Designing a nanobody against the putative HAD-hydrolase yfnB

The target is the putative HAD-hydrolase yfnB from Lachnospiraceae, or possibly just one domain of it. The site is largely helical, with some adjoining loop and a short stretch of strand.

Target sequence: MCQLYQTSLGEDCTPIHDALRVCSILHERGYKVSIITNGRSTTQHSRLSHSELTPMISDLFISEELGCQKPKKEFFDAVFSKLQISVSKALVIGDSLTSDIIGGIQYGIDTCWFNPNGSDNTMSQAPTYEIKQLSELLSIL

Starting nanobody: QVQLVESGGGLVQAGGSLRLSCAASGFTVIDRNMAWYRQAPGKEREWVAAILEGNGYTKYADSVKGRFTISRDNAKNTVYLQMNSLKPEDTAVYYCYVLIDSIYWGQGTQVTVSA

In silico complex, binder last:
Amino acid sequence: MCQLYQTSLGEDCTPIHDALRVCSILHERGYKVSIITNGRSTTQHSRLSHSELTPMISDLFISEELGCQKPKKEFFDAVFSKLQISVSKALVIGDSLTSDIIGGIQYGIDTCWFNPNGSDNTMSQAPTYEIKQLSELLSIL
Amino acid sequence: QVQLVESGGGLVQAGGSLRLSCAASGFTVIDRNMAWYRQAPGKEREWVAAILEGNGYTKYADSVKGRFTISRDNAKNTVYLQMNSLKPEDTAVYYCYVLIDSIYWGQGTQVTVSA
Repeated sequence: MCQLYQTSLGEDCTPIHDALRVCSILHERGYKVSIITNGRSTTQHSRLSHSELTPMISDLFISEELGCQKPKKEFFDAVFSKLQISVSKALVIGDSLTSDIIGGIQYGIDTCWFNPNGSDNTMSQAPTYEIKQLSELLSIL
Repeated sequence: QVQLVESGGGLVQAGGSLRLSCAASGFTVIDRNMAWYRQAPGKEREWVAAILEGNGYTKYADSVKGRFTISRDNAKNTVYLQMNSLKPEDTAVYYCYVLIDSIYWGQGTQVTVSA
């Protein structure tokens, strides 16, 4: 069982149709999609309750509810304790180098940097993958 | 062609129960994540419950946990929403949802909960 982790990918401005299509195909391939976020519990539950992506999301992991946040090890400990999968079966996908990508690298999870604007990587470590469009996940996974 | 047909809505007093049905055709319900959404007058459509493809794990919005149960009957290709302990704030049009090549919604069924 493979699981994908995605943080807030510009929820207000990202093409929702592309995200829905990619998630649908990944589900047909046997992937589960979960959300990890450093947001507040009430805000993130409200945003998800209004999103057409909600039925595609297996789990929601919120730092405020867990009592720790990305990129700290404790955050990912809590996530993997709930998911009960090996780290090698997971991919962290996110746009934040300082929370998503460095957190994944430090925990030993494969990482995919969502970089639609072509920003430079300012870290000394490189993500496992870099994509500019969500549809590129279909070539990786 | 994909079609979702909801039924089972109606008028009920607070504390009462209703069971909604979503009869599906053009796809098999076990193969897709299925969900219920609702929309009250003047408000945005919001997610209520989901049942995931395959093993049938269920998920619920916090506002309905413990009161609502989503289920499916694979032989009848139908998804259900059992709604117990209904409150006036549950008053809404309830929609069945599936994502295949695009999102498909049913026509909706009205649930009205009187005080």

Numbering is sequential along each chain and follows no antibody scheme. The site draws on two target segments, H17 to E28 and H45 to D59. All structures and binding effects here are computed, not measured. Each mutant is made from the best design so far and compared with it, and every substitution is in the nanobody.

The first mutant is L52T in CDR2, where the leucine only grazes target P55 and S58. Once it is made, the nanobody is predicted to grip more loosely than the starting design. No reliable pose emerges, but the smaller, more polar threonine may cover this surface less well.

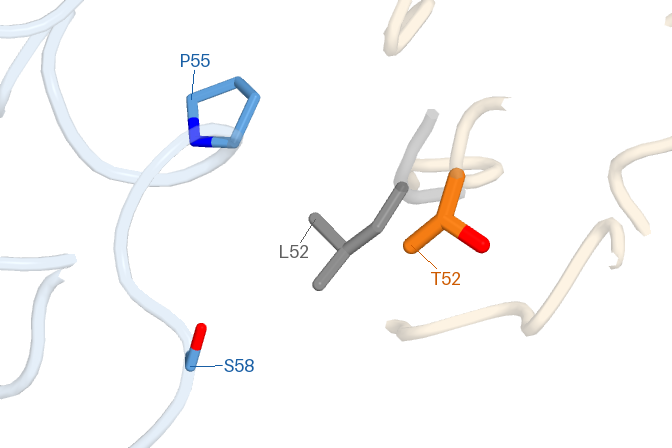
L52T beside target P55 and S58, with the old side chain gray, the new one orange and target residues blue. Throughout, dashed lines are the polar contacts of just the one model drawn; some don't hold up in repeat predictions, and the text doesn't count them.

K59Q changes a CDR2 lysine that hydrogen bonds to the backbone of target I57 and rests against S58. In the modelled complex, this reduces affinity. The new contacts are uncertain. Glutamine can donate hydrogen bonds too, so the lysine's reach or charge may be what matters.

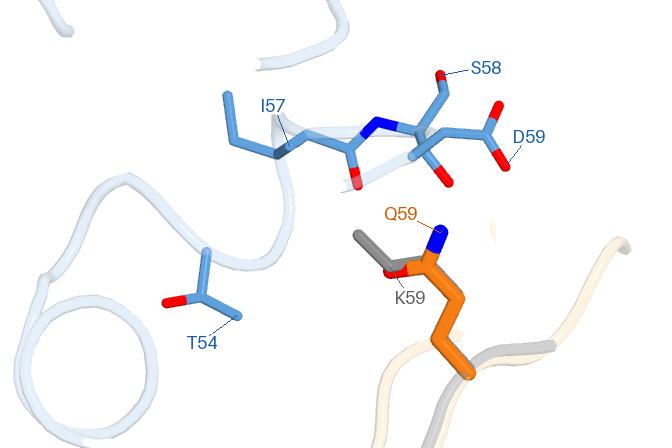
K59Q overlaid on the earlier pose, with target T54, I57, S58 and D59.

Y97W and L99M come together in CDR3. Y97 hydrogen bonds to the backbone of target E52 and leans on P55, while L99 covers target L20, S24 and M56. Affinity is estimated to be lower than at the start. The mutant cannot be placed with confidence. Losing the tyrosine hydroxyl is a plausible cost, though either substitution could be responsible.

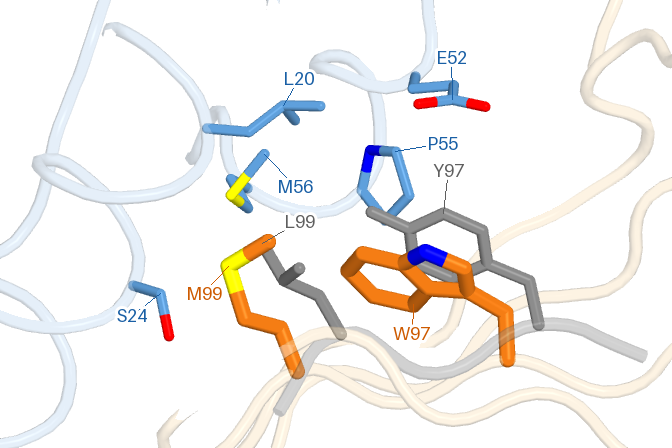
Y97W and L99M with target L20, S24, E52, P55 and M56.

The next mutant pairs R32K in CDR1 with D101W in CDR3. R32 forms a salt bridge with target E28, and D101 has no lasting contact. The likely effect, as computed, is weaker binding. Without a dependable pose, a poorer salt bridge and an awkwardly bulky tryptophan are both guesses.

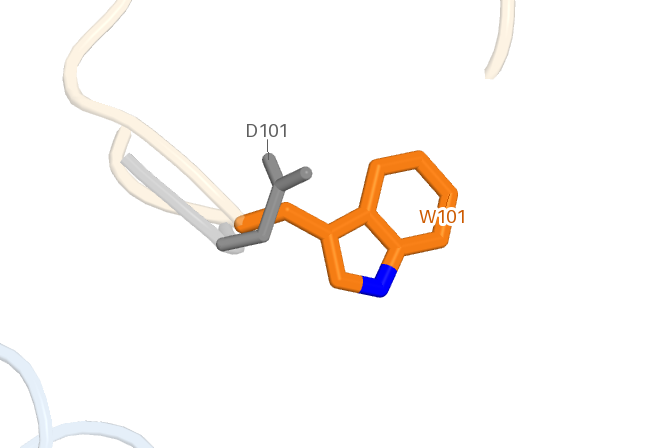
D101W overlaid on the earlier pose, with no target residue near enough to draw.

I103F replaces a CDR3 isoleucine that sits against target L20 and E52. Should it be adopted, the target is expected to be held more weakly. The geometry is unresolved, but a rigid ring may fit this spot less well than a compact branched chain.

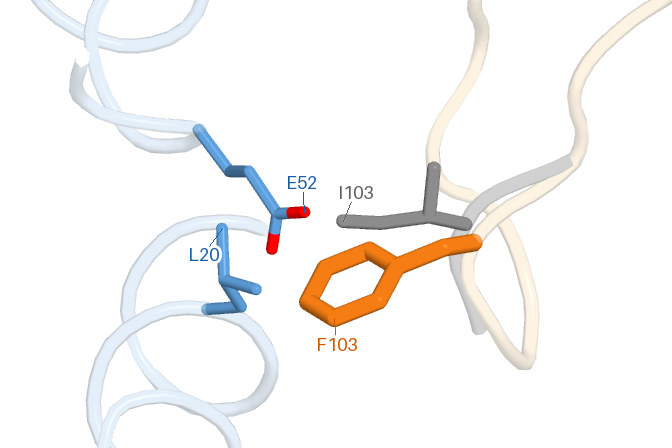
I103F overlaid on the earlier pose, with target L20 and E52.

Y57E alters a CDR2 tyrosine that has no consistent contact with the target. With glutamate there, the predicted grip loosens. No clear pose results, and the starting contacts do not explain the loss.

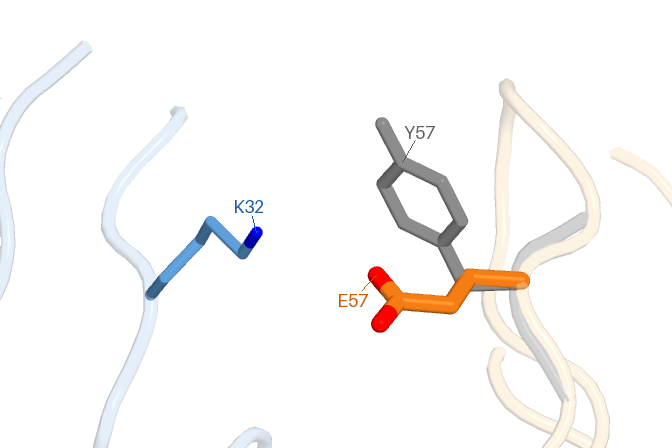
Y57E overlaid on the earlier pose, with target K32.

I100V and D101G change neighbours in CDR3. The backbone of I100 hydrogen bonds to target S24, while D101 has no regular partner. The pair is computed to be affinity-reducing. The binding mode is uncertain, but valine keeps the same backbone groups, so one possibility is that glycine makes the loop too flexible.

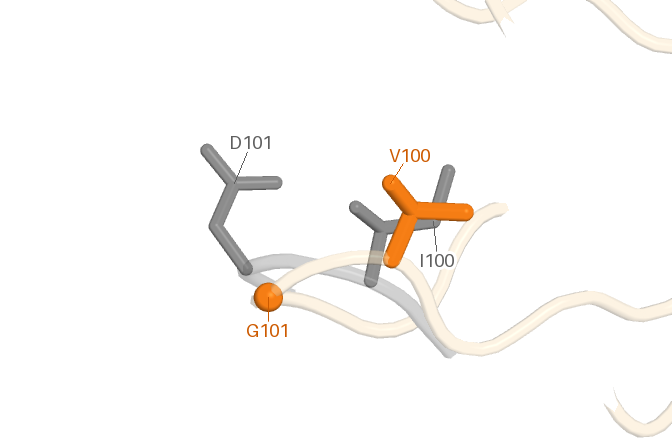
I100V and D101G overlaid on the earlier pose, with no target residue near enough to draw.

A35D swaps out the CDR1 alanine that lies against target P55. Estimated affinity falls below that of the starting design. There is no trustworthy structure to inspect, but a carboxylate pressed against a proline ring would probably lose its water and gain no partner in return.

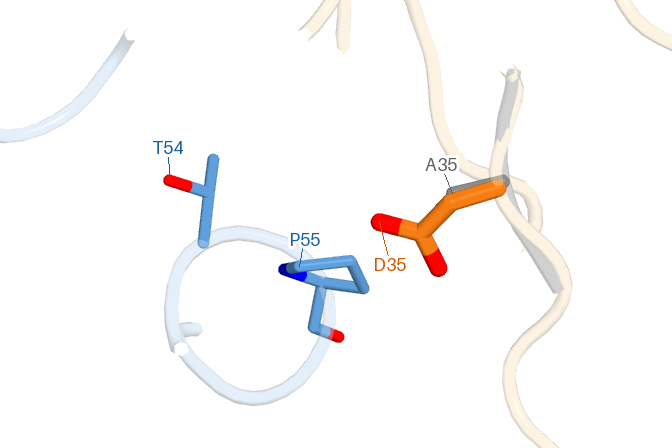
A35D overlaid on the earlier pose, with target T54 and P55.

A35L, L52I and Y97W all change residues around target P55. A35 and Y97 sit against it and L52 brushes it, with Y97 also bonding to the target E52 backbone. Binding is predicted to get weaker. The model settles on no clear pose. Two larger side chains may crowd the proline, though the three effects cannot be separated.

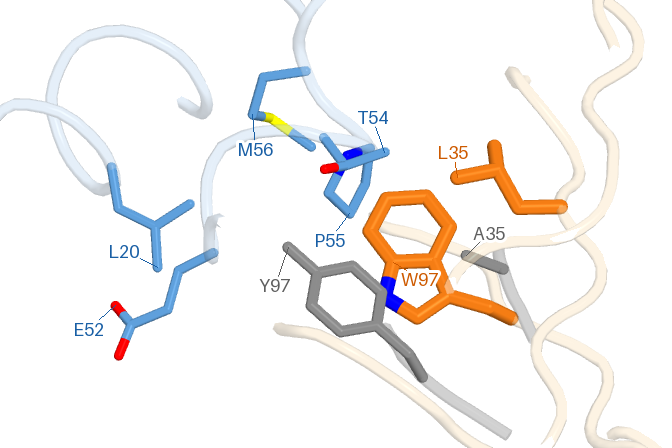
A35L and Y97W with target L20, E52, T54, P55 and M56.

R32K, L99I and I100H alter, respectively, the residues that form the salt bridge to target E28, cover target L20, S24 and M56, and make the backbone bond to S24. With all three, the modelled hold on the target is weaker. The pose is unreliable and the cause unclear. R32K has now appeared in two losing mutants, but never alone.

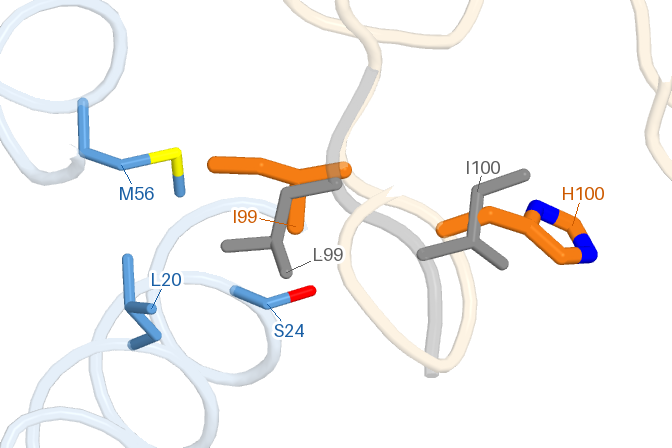
L99I and I100H overlaid on the earlier pose, with target L20, S24 and M56.

I30E in CDR1 comes with I103L in CDR3. I30 makes no persistent contact, whereas I103 touches target L20 and E52. Once these are made, the nanobody is expected to grip more loosely, so the starting design remains the best so far. No firm pose is available. Taken with I103F, this may reflect a preference for isoleucine's shape, but the added charge could equally be the cause.

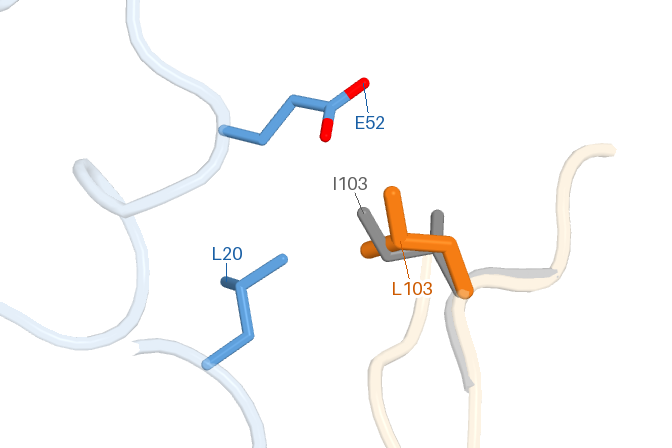
I103L overlaid on the earlier pose, with target L20 and E52.

R32G and I100L replace the arginine paired with target E28 and the isoleucine whose backbone bonds to target S24. In the modelled complex, this enhances affinity, and both substitutions are carried forward. G32 has no stable contact, and L100 only skims S24. Elsewhere, nanobody L52 now meets target H27, W47 trades packing against target S49 for P55, and N33 loses its hydrogen bond to the P55 backbone. Nanobody E53 also ends up near the like-charged target E28. The interface seems to settle a little differently, but these contacts do not account for the gain.

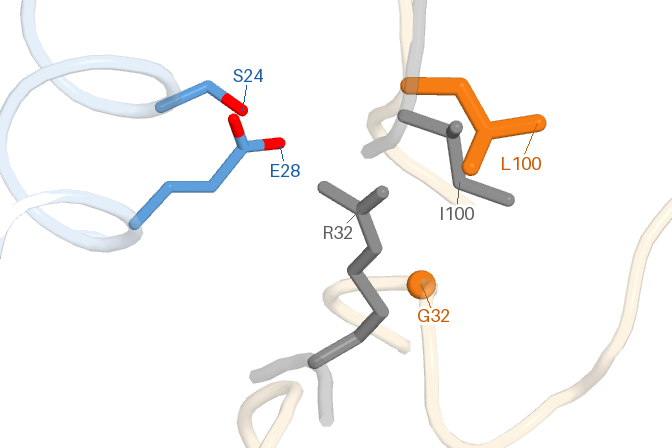
R32G and I100L with target S24 and E28.

On that new background come A50I and K59R in CDR2, plus L99P. A50 touches target P55, K59 bonds to the backbone of target T54 and I57, and L99 still covers target L20, S24 and M56. Affinity is estimated to be far lower than that of the best design so far. No convincing pose is found, and each substitution is suspect: isoleucine may crowd P55, arginine may not reproduce the lysine's bonds, and proline may distort CDR3.

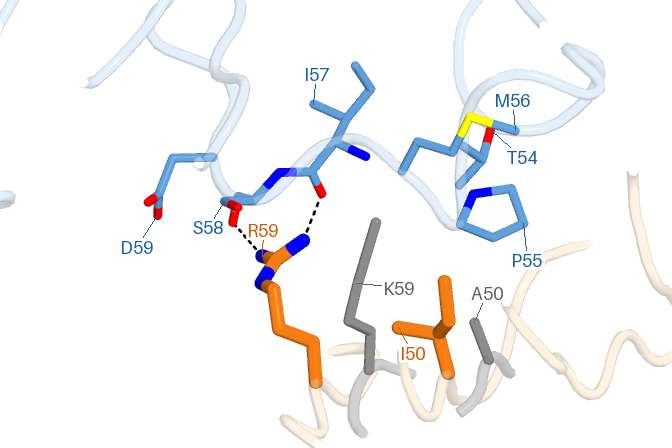
A50I and K59R with target T54, P55, M56, I57, S58 and D59.

Next, E53S and N55G in CDR2 join L100V. Nanobody E53 lies against target H27 and near E28, N55 has no settled contact, and L100 lightly touches target S24. The expected effect is much weaker binding, with the new contacts undetermined. Removing a charge repulsion ought to help, so presumably something outweighs it, perhaps a change in the shape of either loop.

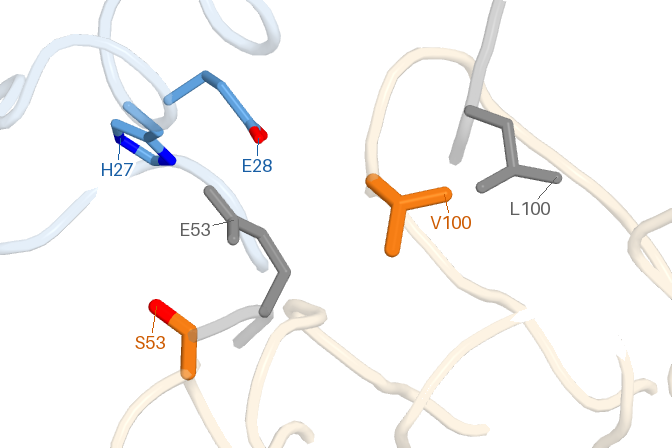
E53S and L100V with target H27 and E28.

E53P changes that same glutamate, beside target H27 and E28, on its own. Should it be adopted, the target is predicted to be held far more weakly. The pose is again uncertain. Proline may strain CDR2, but since both mutants lacking E53 fare badly, the glutamate's packing or structural role may be worth more than its charge costs.

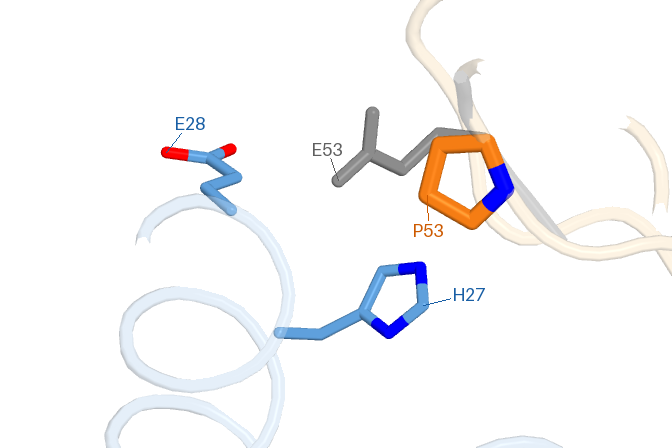
E53P overlaid on the earlier pose, with target H27 and E28.

L99F replaces the CDR3 leucine lying over target L20, S24 and M56. With this substitution, the computed grip is tighter than that of the best design so far, and it is kept. F99 contacts target L20, R21 and S24, gaining R21 and giving up M56. As a lone substitution it earns the credit, probably because a broad ring covers more of the helix face, which can include the aliphatic part of an arginine.

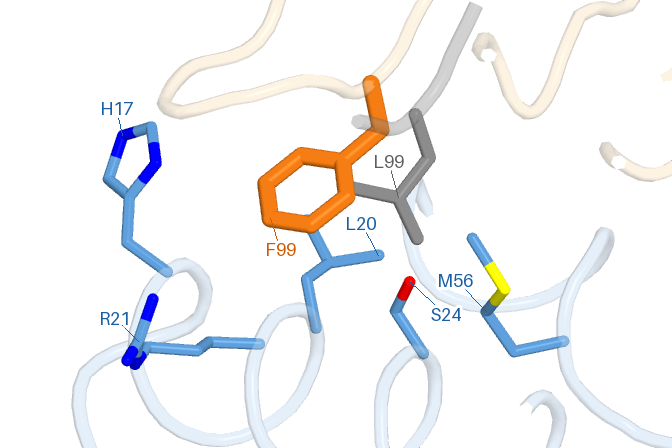
L99F with target H17, L20, R21, S24 and M56.

G32R, L52F and F99Y come next. Beforehand, G32 has no regular contact, L52 rests on target H27, and F99 lies over target L20, R21 and S24. The combination is modelled as affinity-enhancing and becomes the best design so far. R32 regains the salt bridge to target E28 and hydrogen bonds to S24. F52 lies across target M56, I57 and S58, while Y99 keeps the helix contacts and also reaches target M56.

Nearby, nanobody N33 swaps packing against target M56 for hydrogen bonds to H27 and the P55 backbone. Nanobody W47 returns from target P55 to S49, and E53 is no longer close to target E28. The gain plausibly comes from combining polar bonds with wider aromatic coverage, but no single substitution can be credited.

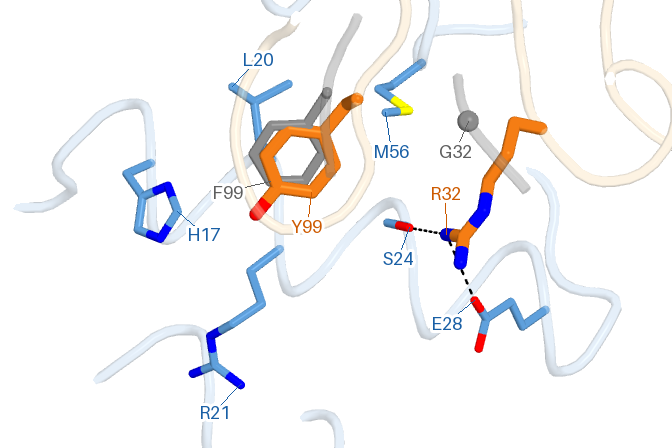
G32R and F99Y with target H17, L20, R21, S24, E28 and M56.

Y97F and D101F place two phenylalanines in CDR3. Y97 bonds to the backbone of target E52 and contacts P55, while D101 just reaches target H17. Estimated affinity is lower than that of the best design so far, so neither is kept. F97 touches target E52 and P55 without the hydrogen bond. The F101 backbone bonds to target H17, and nanobody Y37 adds packing against target S51. The lost hydroxyl may outweigh these gains, which would fit both Y97W mutants too, although Y97 is never changed alone.

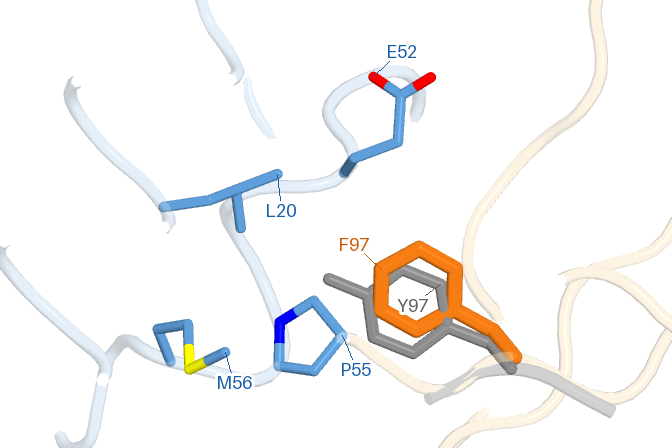
Y97F with target L20, E52, P55 and M56.

The overall best design is therefore the one produced by G32R, L52F and F99Y. Since position 32 is arginine again, it differs from the start only by L52F, L99Y and I100L. It is predicted to bind far better than the starting design, and its interface is modelled with confidence.

Final nanobody: QVQLVESGGGLVQAGGSLRLSCAASGFTVIDRNMAWYRQAPGKEREWVAAIFEGNGYTKYADSVKGRFTISRDNAKNTVYLQMNSLKPEDTAVYYCYVYLDSIYWGQGTQVTVSA

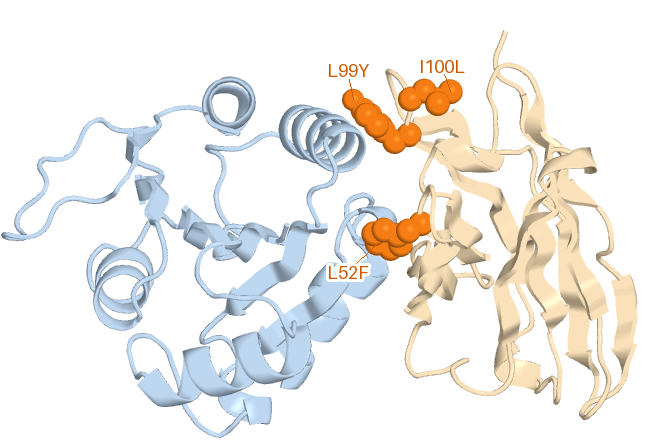
The final complex, with the target pale blue, the nanobody pale orange and side chains that differ from the start as orange spheres.

For this target, the predictions favor a binder that surrounds P55 and hydrogen bonds to the exposed backbone around it. Nanobody A35, A50, Y37 and Y97 enclose the proline with two small side chains and two tyrosines. The bonds to the target backbone run from W47 to S49, Y37 to S51, Y97 to E52, N33 to P55, K59 to T54 and I57, and Y57 to S58. The framework thus shares the work through Y37 and W47, along with E44 against target H50 and W105 against target E52, though none of these four is varied.

Around that core, the predictions favor aromatic rings at nanobody position 99, over target L20, R21 and S24, and at 52, over target M56 to S58. The evidence is cleanest for 99. They also favor keeping nanobody E53, Y57, K59 and I103, since a lone substitution at each lowers predicted affinity. R32 complements target E28 in the best design, although one improvement occurs without it, and the contribution of L100 is unexplained. The things to avoid are an acidic residue at nanobody position 35 or 57, threonine at 52, proline at 53 and phenylalanine at 103. On the less direct evidence of combined substitutions, so are extra bulk at 35 or 50, proline at 99 and loss of the Y97 hydroxyl.